Engineer: The target is the phage transcriptional regulator AlpA from Spirochaetales: MEAVQKPLDVDGAAQFTGLKKSYLYKLIHLGKIPCYKPTGGKVFFTQADLETFIFRGRQSADYEIRNGMDTQLTRGVV

The starting minibinder is: SPSAEAVRKFLEEIVKEAKEAKSPKEAIKALVELAKENGLEGVLEILEDFDDVDEFESKADVVKFVGEIAPQIEDADELEPLVAAAAAEINS

Predicted complex (target, then binder):
């Protein structure tokens, strides 16, 4: 059974992602990360949204490129 | 509360301090000092990471950012109307 999503505040999001709180506030300001403002003030995140943000933009390792197993390379061939 | 009064004083002065600055970077430096003077340690912690970096498009962008985060960080949500007034003033 999937657990209820526990909201993370900015402190928890910083601990989870490894990003500084200052940069999380900047991402919120720029509208670049999903967040929730239930009262219009304090900001919360789901762990799932933080994971999605952090793990986008994967860079292939050299061994992946050499072996021809890089999924990004196969998608980028058009 | 005493915290809300400090945040109010801070918000009422951010536009004046930013207008006097020569650049967004100098505006951040001025607002760091203003946060320190008003005892806004949470705001100060955040703004210090932007000290001496050029990550804002304008002084108005600085005022908008700082005005939005200060009530949230210091738990003074009733002061958010001052954010709108500050943004309008710096853009005029």
């Amino acid at each position: 059974m999937e657990a209820v999503q526990k909201p993370l505040d900015v402190d928890g999001a910083a601990q989870f992602t490894g990003l500084k709180k200052s940069y999380l506030y900047k991402l919120i300001h720029l509208g670049k990360i999903p967040c929730y403002k239930p009262t219009g003030g304090k900001v919360f995140f789901t762990q799932a949204d933080l994971e999605t943000f952090i793990f986008r933009g994967r860079q292939s390792a050299d061994y992946e490129i050499r072996n021809g197993m890089d999924t990004q390379l196969t998608r980028g061939v058009v | 509360s005493p915290s809300a009064e400090a945040v109010r004083k801070f918000l009422e002065e951010i536009v004046k301090e930013a207008k006097e600055a020569k650049s967004p970077k100098e505006a951040i430096k001025a607002l760091v000092e203003l946060a320190k003077e008003n005892g806004l340690e949470g705001v100060l912690e955040i703004l210090e990471d932007f000290d001496d970096v050029d990550e804002f498009e304008s002084k108005a962008d600085v005022v908008k950012f700082v005005g939005e985060i200060a009530p949230q960080i210091e738990d003074a949500d009733e002061l958010e109307p001052l954010v709108a007034a500050a943004a309008a003033e710096i853009n005029s």

Analyst: All structures and effects of sequence changes here are computed predictions, not measurements.

Engineer: What do p.Glu68Met and p.Ile73Glu in the binder's helix 4 do, together with p.Glu80Ala in helix 5?

Analyst: Predicted affinity rises sharply. Glu68 hydrogen-bonds to target His29, whereas the greasy Met68 packs against target Tyr25, Ile28 and His29. Ile73 only rests on Tyr25; Glu73 adds a hydrogen bond to it and a salt bridge to target Lys21, despite the nearby like charge of target Asp11. Position 80 remains peripheral. The gain probably comes from helix 4, and all three replacements enter the running best.

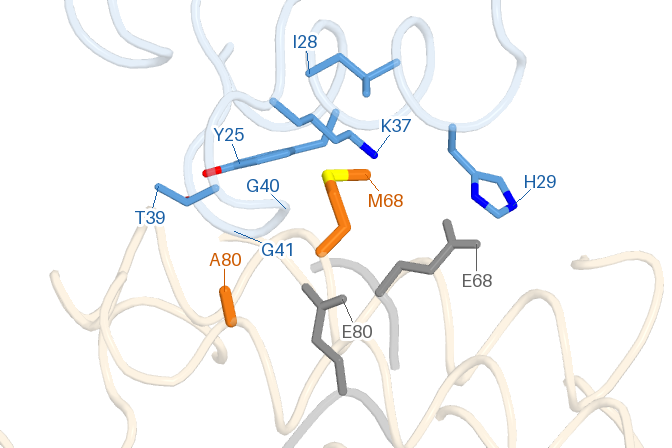
p.Glu68Met and p.Glu80Ala near target Tyr25, Ile28, His29 and Gly40, with old side chains gray, new ones orange and target residues blue. Only one of the repeated predictions is pictured each time, with dashes for its possible hydrogen bonds; the discussion ignores those that don't recur across predictions.

Engineer: What about p.Met68Glu, p.Gln72Ser and p.Glu73Ile, all in helix 4?

Analyst: Predicted binding is much weaker. The reversions give up methionine's packing and the Lys21 salt bridge. Gln72 packs against target Tyr25, Lys42 and Val43 and hydrogen-bonds to the backbone of Gly41 and Val43; little Ser72 keeps only the Gly41 bond.

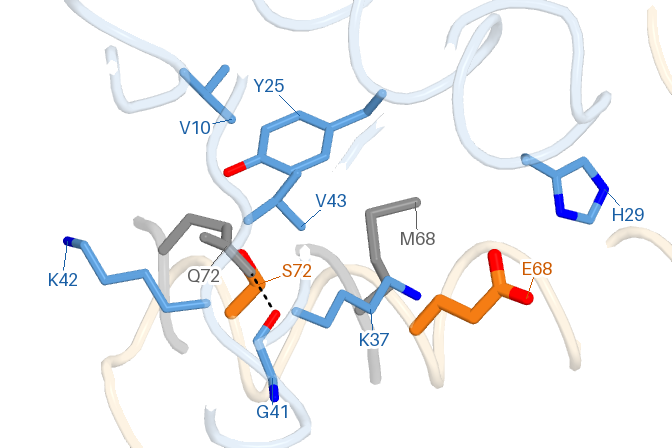
p.Gln72Ser and p.Met68Glu beside target Tyr25, His29, Gly41 and Val43.

Engineer: And p.Phe56Ile, in the loop before helix 4, with p.Met68Glu and p.Glu73Tyr?

Analyst: Predicted affinity falls steeply, and no reliable complex emerges. Binder Phe56 normally leans on target His29, but losing both Met68's hydrophobic surface and Glu73's charge may matter more.

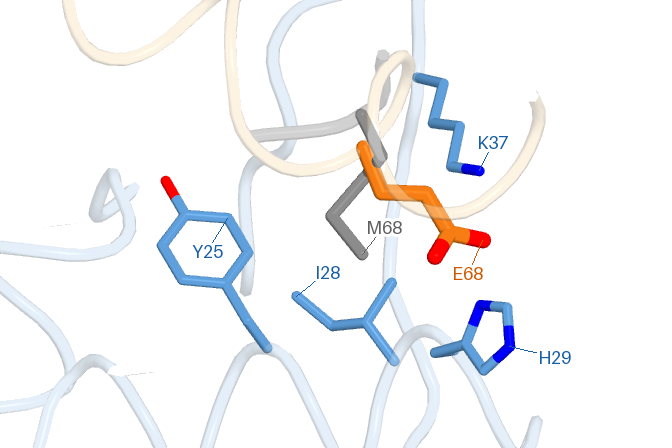
p.Met68Glu next to target Tyr25, Ile28 and His29.

Engineer: How do p.Phe50Leu, p.Asp61Glu and p.Asp77Arg fare?

Analyst: The mutant is predicted to be strongly deleterious. In helix 5, Asp77 hydrogen-bonds to target Thr39 and the Lys42 backbone, while Arg77 hardly reaches that loop, perhaps repelled by the lysine. Binder Asp75 also loses its salt bridge to Lys42. Leu50 keeps target Lys26 but leaves Ser22, and Glu61 still meets His29.

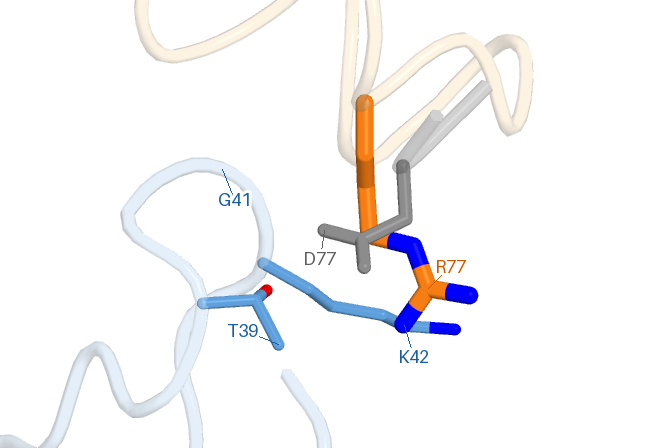
p.Asp77Arg by target Thr39, Gly41 and Lys42.

Engineer: Next is p.Phe50Gln with p.Met68Ser and p.Gln72Asn.

Analyst: Predicted binding is far weaker, with the binder's placement uncertain. Polar side chains replace Phe50 and Met68, plausibly stripping the hydrophobic cover from target Lys26, Tyr25 and Ile28. The effect of shortening position 72 cannot be separated.

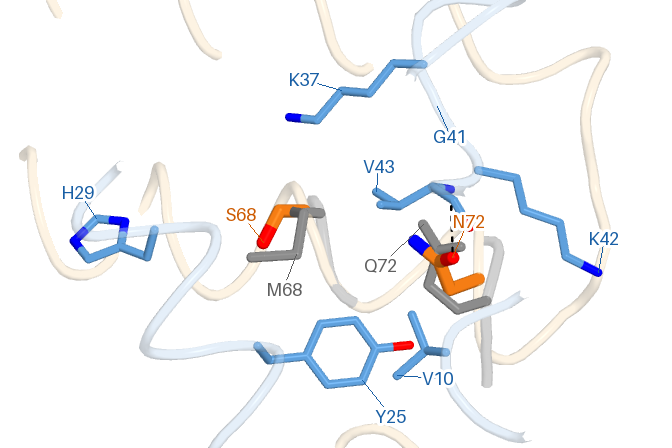
p.Gln72Asn and p.Met68Ser near target Tyr25, His29 and Val43.

Engineer: What of the loop replacements p.Asp54Phe and p.Phe56Glu, plus p.Lys64Leu in helix 4?

Analyst: Predicted affinity drops greatly, leaving no trustworthy binding mode. Binder Asp54 has no lasting target contact and Lys64 only grazes target His29. Trading Phe56's ring for a charge removes packing on His29 and might unsettle the binder's loop.

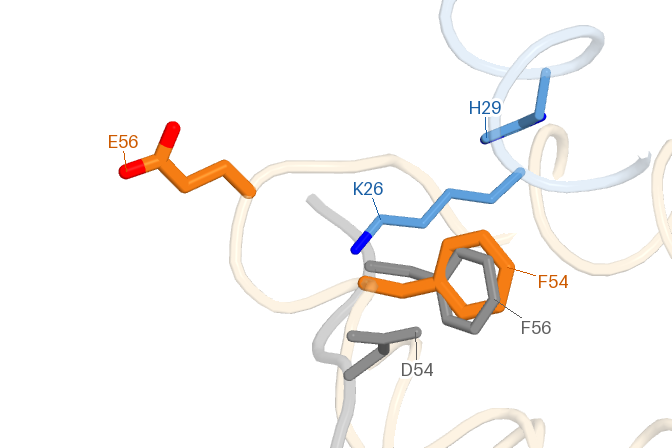
p.Asp54Phe and p.Phe56Glu, overlaid on the earlier pose, near target Lys26 and His29.

Engineer: Suppose the binder takes p.Glu20Lys in helix 1, p.Asp54Glu and p.Gln72Asn.

Analyst: That is predicted to be highly deleterious, and the docking is unresolved. Only Gln72 consistently touches the target, so shortening it is a suspect, but the contacts cannot settle the cause.

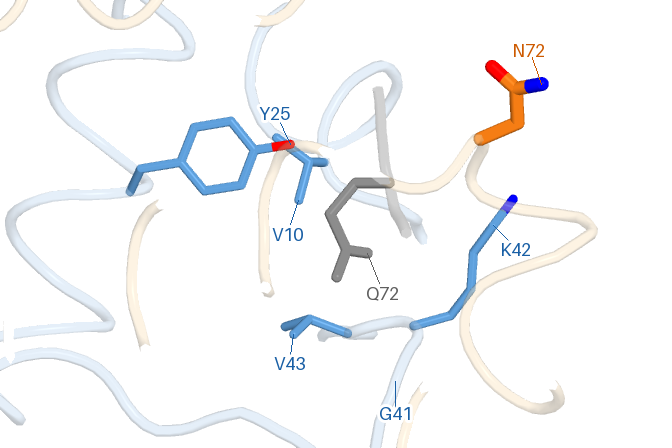
p.Gln72Asn, overlaid on the earlier pose, beside target Tyr25, Gly41 and Val43.

Engineer: And p.Asp49Ser in helix 3, with p.Asp61Leu and p.Asp77Asn?

Analyst: Predicted binding weakens greatly, without a dependable pose. Asp49 ordinarily pairs with target Lys20 and hydrogen-bonds to Ser22, Asp61 touches His29, and Asp77 lies against Lys42. Removing these acids probably suits a lysine-rich surface poorly.

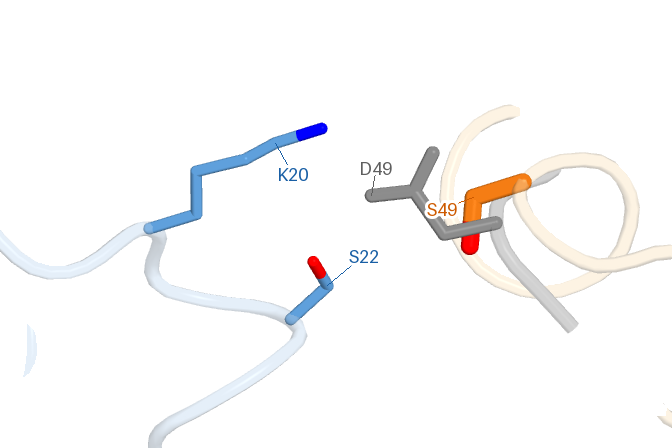
p.Asp49Ser, overlaid on the earlier pose, by target Lys20 and Ser22.

Engineer: What happens with p.Phe65Asn and p.Gln72Lys in helix 4, and p.Asp75Ser just beyond it?

Analyst: Predicted affinity falls a long way, and no convincing complex forms. The mutant loses the ring that packs on target Tyr25 and His29, removes Lys42's salt-bridge partner and introduces a positive charge near that lysine. Any of these could contribute.

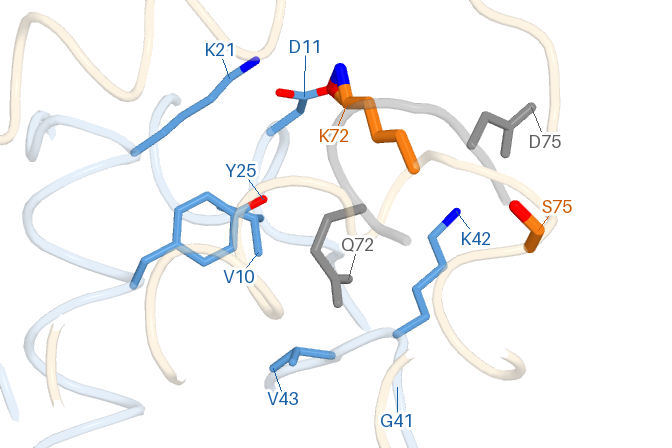
p.Gln72Lys and p.Asp75Ser near target Tyr25, Lys42 and Val43.

Engineer: How about p.Pro71Ile, p.Gln72Asn and p.Asp75Asn, around the end of helix 4?

Analyst: Predicted binding is stronger. Pro71 touches target Gly41, while the larger Ile71 also reaches Lys42. Asn72 preserves glutamine's packing and backbone bonds, and Asn75 swaps the Lys42 salt bridge for a hydrogen bond. Binder Met68 shifts from target His29 to Val43, and binder Asp52 gains a salt bridge to target Lys26. Asn72 is thus acceptable in this company, though no replacement earns individual credit. All three join the running best.

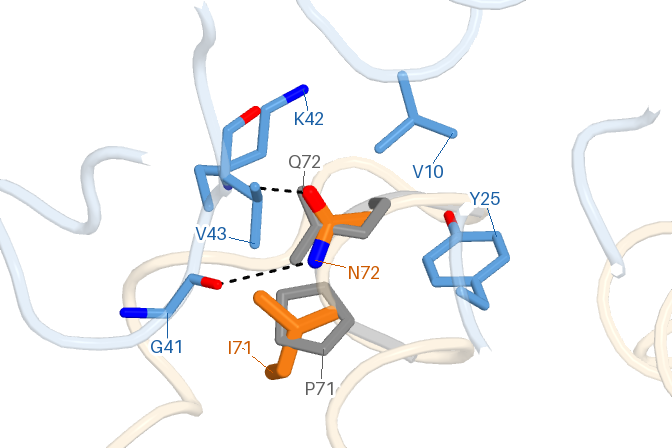
p.Gln72Asn and p.Pro71Ile against target Gly41, Lys42 and Val43.

Engineer: From there, what do p.Asp54Glu, p.Phe56Leu and p.Ala84Lys do?

Analyst: They are predicted to be neutral. Leu56 packs on target His29 as phenylalanine does, so a ring seems unnecessary, and binder positions 54 and 84 make no persistent contact. The running best is unchanged.

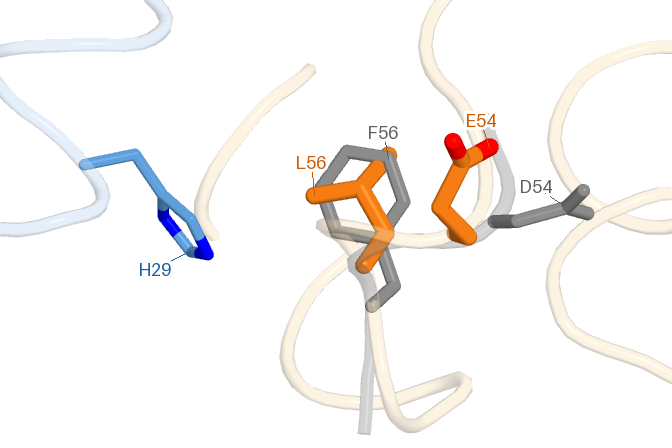
p.Phe56Leu and p.Asp54Glu, shown with target His29.

Engineer: And p.Met68Leu, p.Asn72Gln and p.Asp77Gly?

Analyst: Predicted affinity falls. Leu68 retains target Tyr25 and Ile28 but misses Val43, and Gly77 forfeits the hydrogen bonds to target Thr39 and Lys42. Gln72 matches asparagine's contacts, making the other replacements likelier causes.

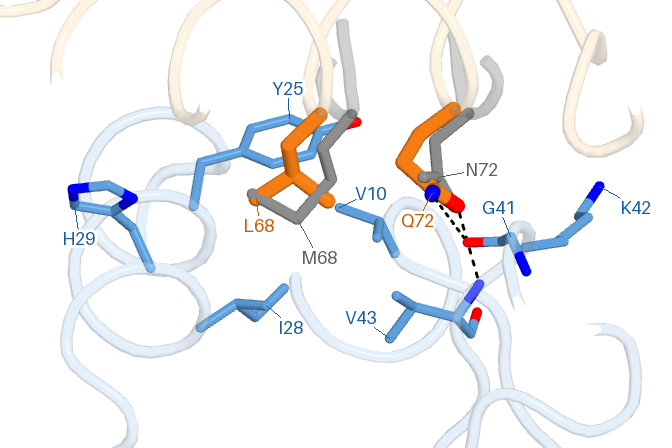
p.Asn72Gln and p.Met68Leu beside target Tyr25, Ile28 and Val43.

Engineer: What about p.Phe56Thr, p.Ile71Tyr and p.Asn72Lys?

Analyst: Predicted binding is much weaker, and the arrangement is uncertain. Lysine cannot reproduce an amide's ability to both donate and accept hydrogen bonds at the target's Gly41 and Val43 backbone. Thr56 and the bulky Tyr71 may also disturb packing.

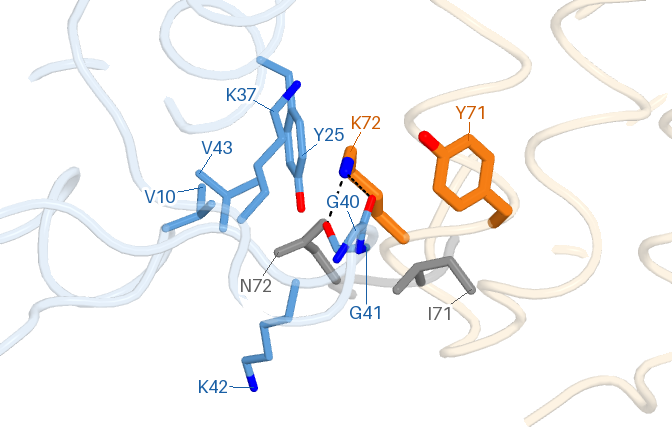
p.Asn72Lys and p.Ile71Tyr near target Gly41, Lys42 and Val43.

Engineer: Consider p.Phe56Arg, p.Phe65Trp and p.Ala80Leu.

Analyst: These are predicted to be very deleterious. Trp65 keeps target Tyr25 and His29 and adds a backbone hydrogen bond to Ser22, but the binder shifts, perhaps to accommodate the bigger ring. Arg56 leaves His29, and contacts from binder Asp52, Asp61 and Met68 to target Lys26, His29 and Val43, respectively, disappear. Leu80 stays marginal.

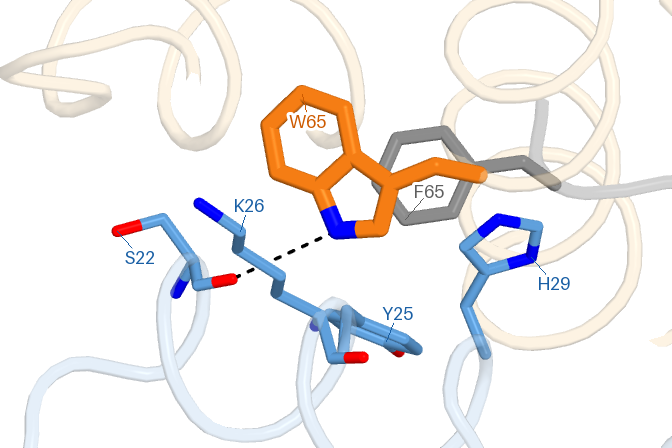
p.Phe65Trp among target Ser22, Tyr25, Lys26 and His29.

Engineer: What do p.Phe56Tyr, p.Ile71Tyr and p.Glu73Arg give?

Analyst: A large fall in predicted affinity. Arg73 pairs with target Asp11, but now faces Lys21 with a like charge and loses the hydrogen bond to Tyr25. The tyrosines at 56 and 71 let go of target His29 and Lys42, and binder Asp49 detaches from target Lys20 and Ser22. Lys21 appears the more useful charge partner.

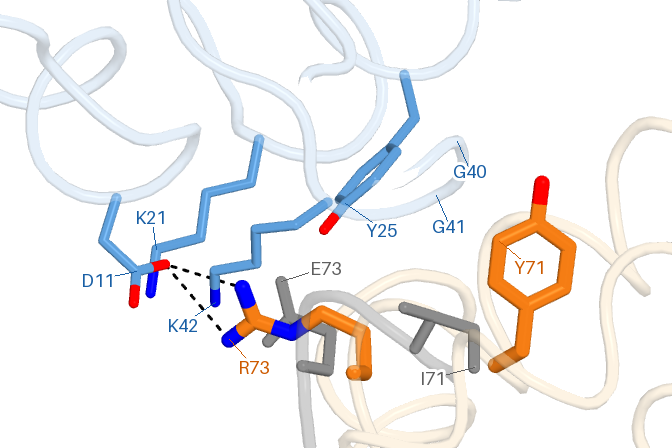
p.Glu73Arg and p.Ile71Tyr near target Asp11, Lys21, Tyr25 and Gly41.

Engineer: And p.Met68Gln, p.Asn72Asp and p.Asp77Pro?

Analyst: Predicted binding is far weaker. Gln68 finds hydrogen bonds to target Lys37 and Gly41 but abandons Tyr25 and Ile28. Asp72, lacking an amide donor, loses the Gly41 backbone bond. Pro77 merely packs on target Lys42, and binder Asn75's bond to it also goes.

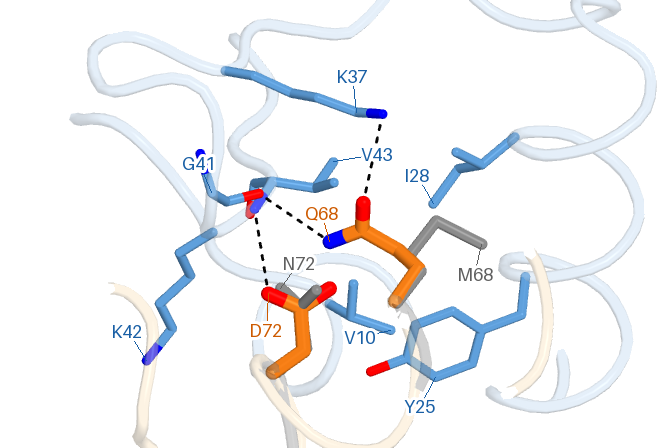
p.Asn72Asp and p.Met68Gln beside target Tyr25, Lys37, Gly41 and Val43.

Engineer: How do p.Ile46Val and p.Asp49Glu in helix 3 fare with p.Asp52Asn?

Analyst: Predicted affinity is essentially unchanged. Val46 loses target Lys21 but holds Ser22 and Tyr25, and Glu49 preserves aspartate's contacts. Asn52 gives up the Lys26 salt bridge, which seems dispensable. None is carried forward.

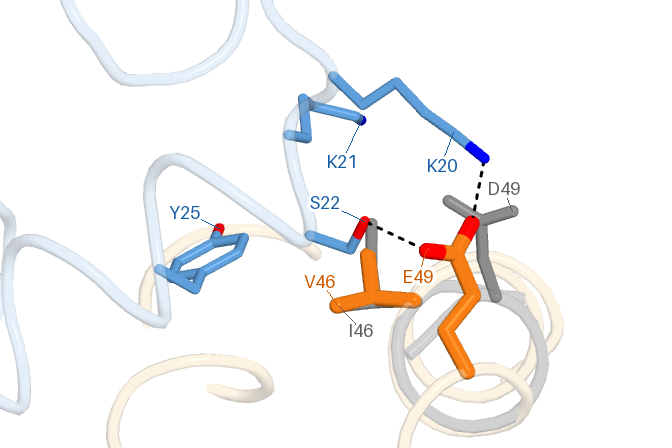
p.Ile46Val and p.Asp49Glu by target Lys20, Lys21, Ser22 and Tyr25.

Engineer: What about p.Phe50Tyr, p.Phe56Tyr and p.Asn75Arg, all in loops?

Analyst: The combination is predicted to be deleterious. Tyr50 still packs on target Lys26, but binder Tyr56 and Asp61 lose His29. Arg75 bridges to target Asp11, while its proximity to Lys42 probably brings repulsion where asparagine offers a hydrogen bond.

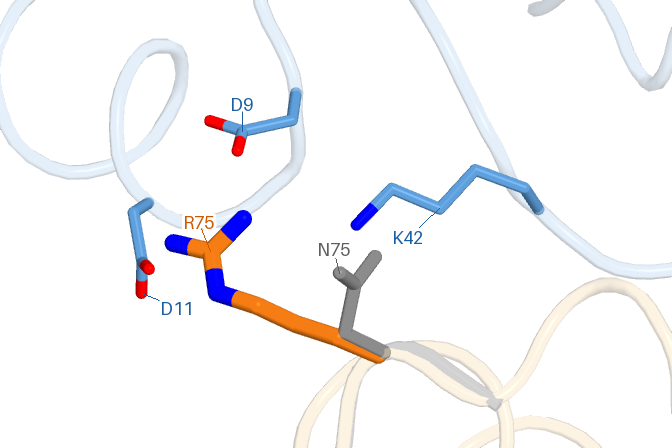
p.Asn75Arg near target Asp9, Asp11 and Lys42.

Engineer: And p.Asp61Ile, p.Glu73Trp and p.Ala80Leu?

Analyst: Predicted affinity plunges, with no credible docking. Trp73 removes the charge that pairs with target Lys21 and may crowd Tyr25. The contributions of Ile61 and Leu80 are unclear.

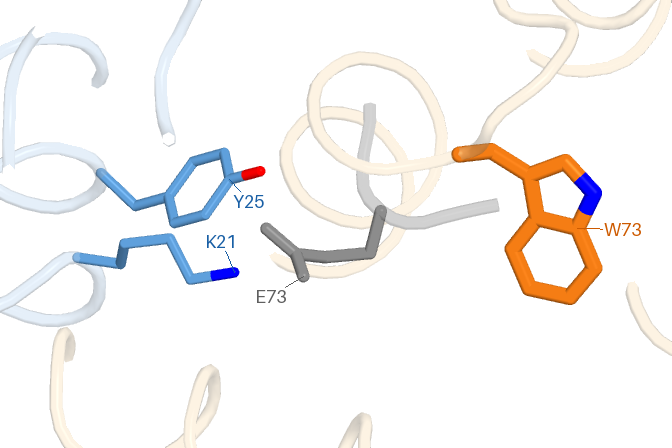
p.Glu73Trp, overlaid on the earlier pose, beside target Lys21 and Tyr25.

Engineer: Which design is best overall?

Analyst: The one carrying p.Glu68Met, p.Pro71Ile, p.Gln72Asn, p.Ile73Glu, p.Asp75Asn and p.Glu80Ala. Its interface is confidently modelled, and its predicted binding is far stronger than the starting design's: SPSAEAVRKFLEEIVKEAKEAKSPKEAIKALVELAKENGLEGVLEILEDFDDVDEFESKADVVKFVGMIAINEENADELAPLVAAAAAEINS

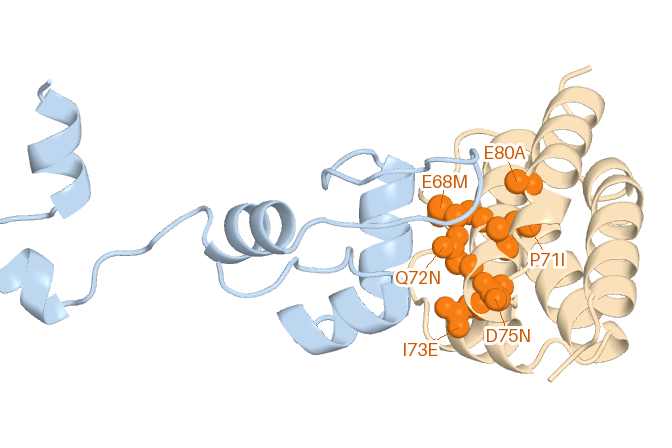
The final complex, with the target pale blue, the binder pale orange and side chains that differ from the start as orange spheres.

Engineer: What does this target want from a binder?

Analyst: The predictions favor hydrophobic packing around target Tyr25, Ile28 and His29, supplied by binder Phe65, Met68 and Ile69, with isoleucine or valine at 46 and phenylalanine or leucine at 56. The target loop from Thr39 to Val43 suits binder Ile71, an amide at 72 for backbone hydrogen bonds, and the polar Asn75 and Asp77. Acids at binder positions 49 and 73 complement target Lys20 and Lys21.

Because replacements come in groups, individual preferences remain inferences. The predictions argue against polar residues at binder position 68, positive charges at 72, 73, 75 or 77, and bulkier rings at 65, 71 or 73.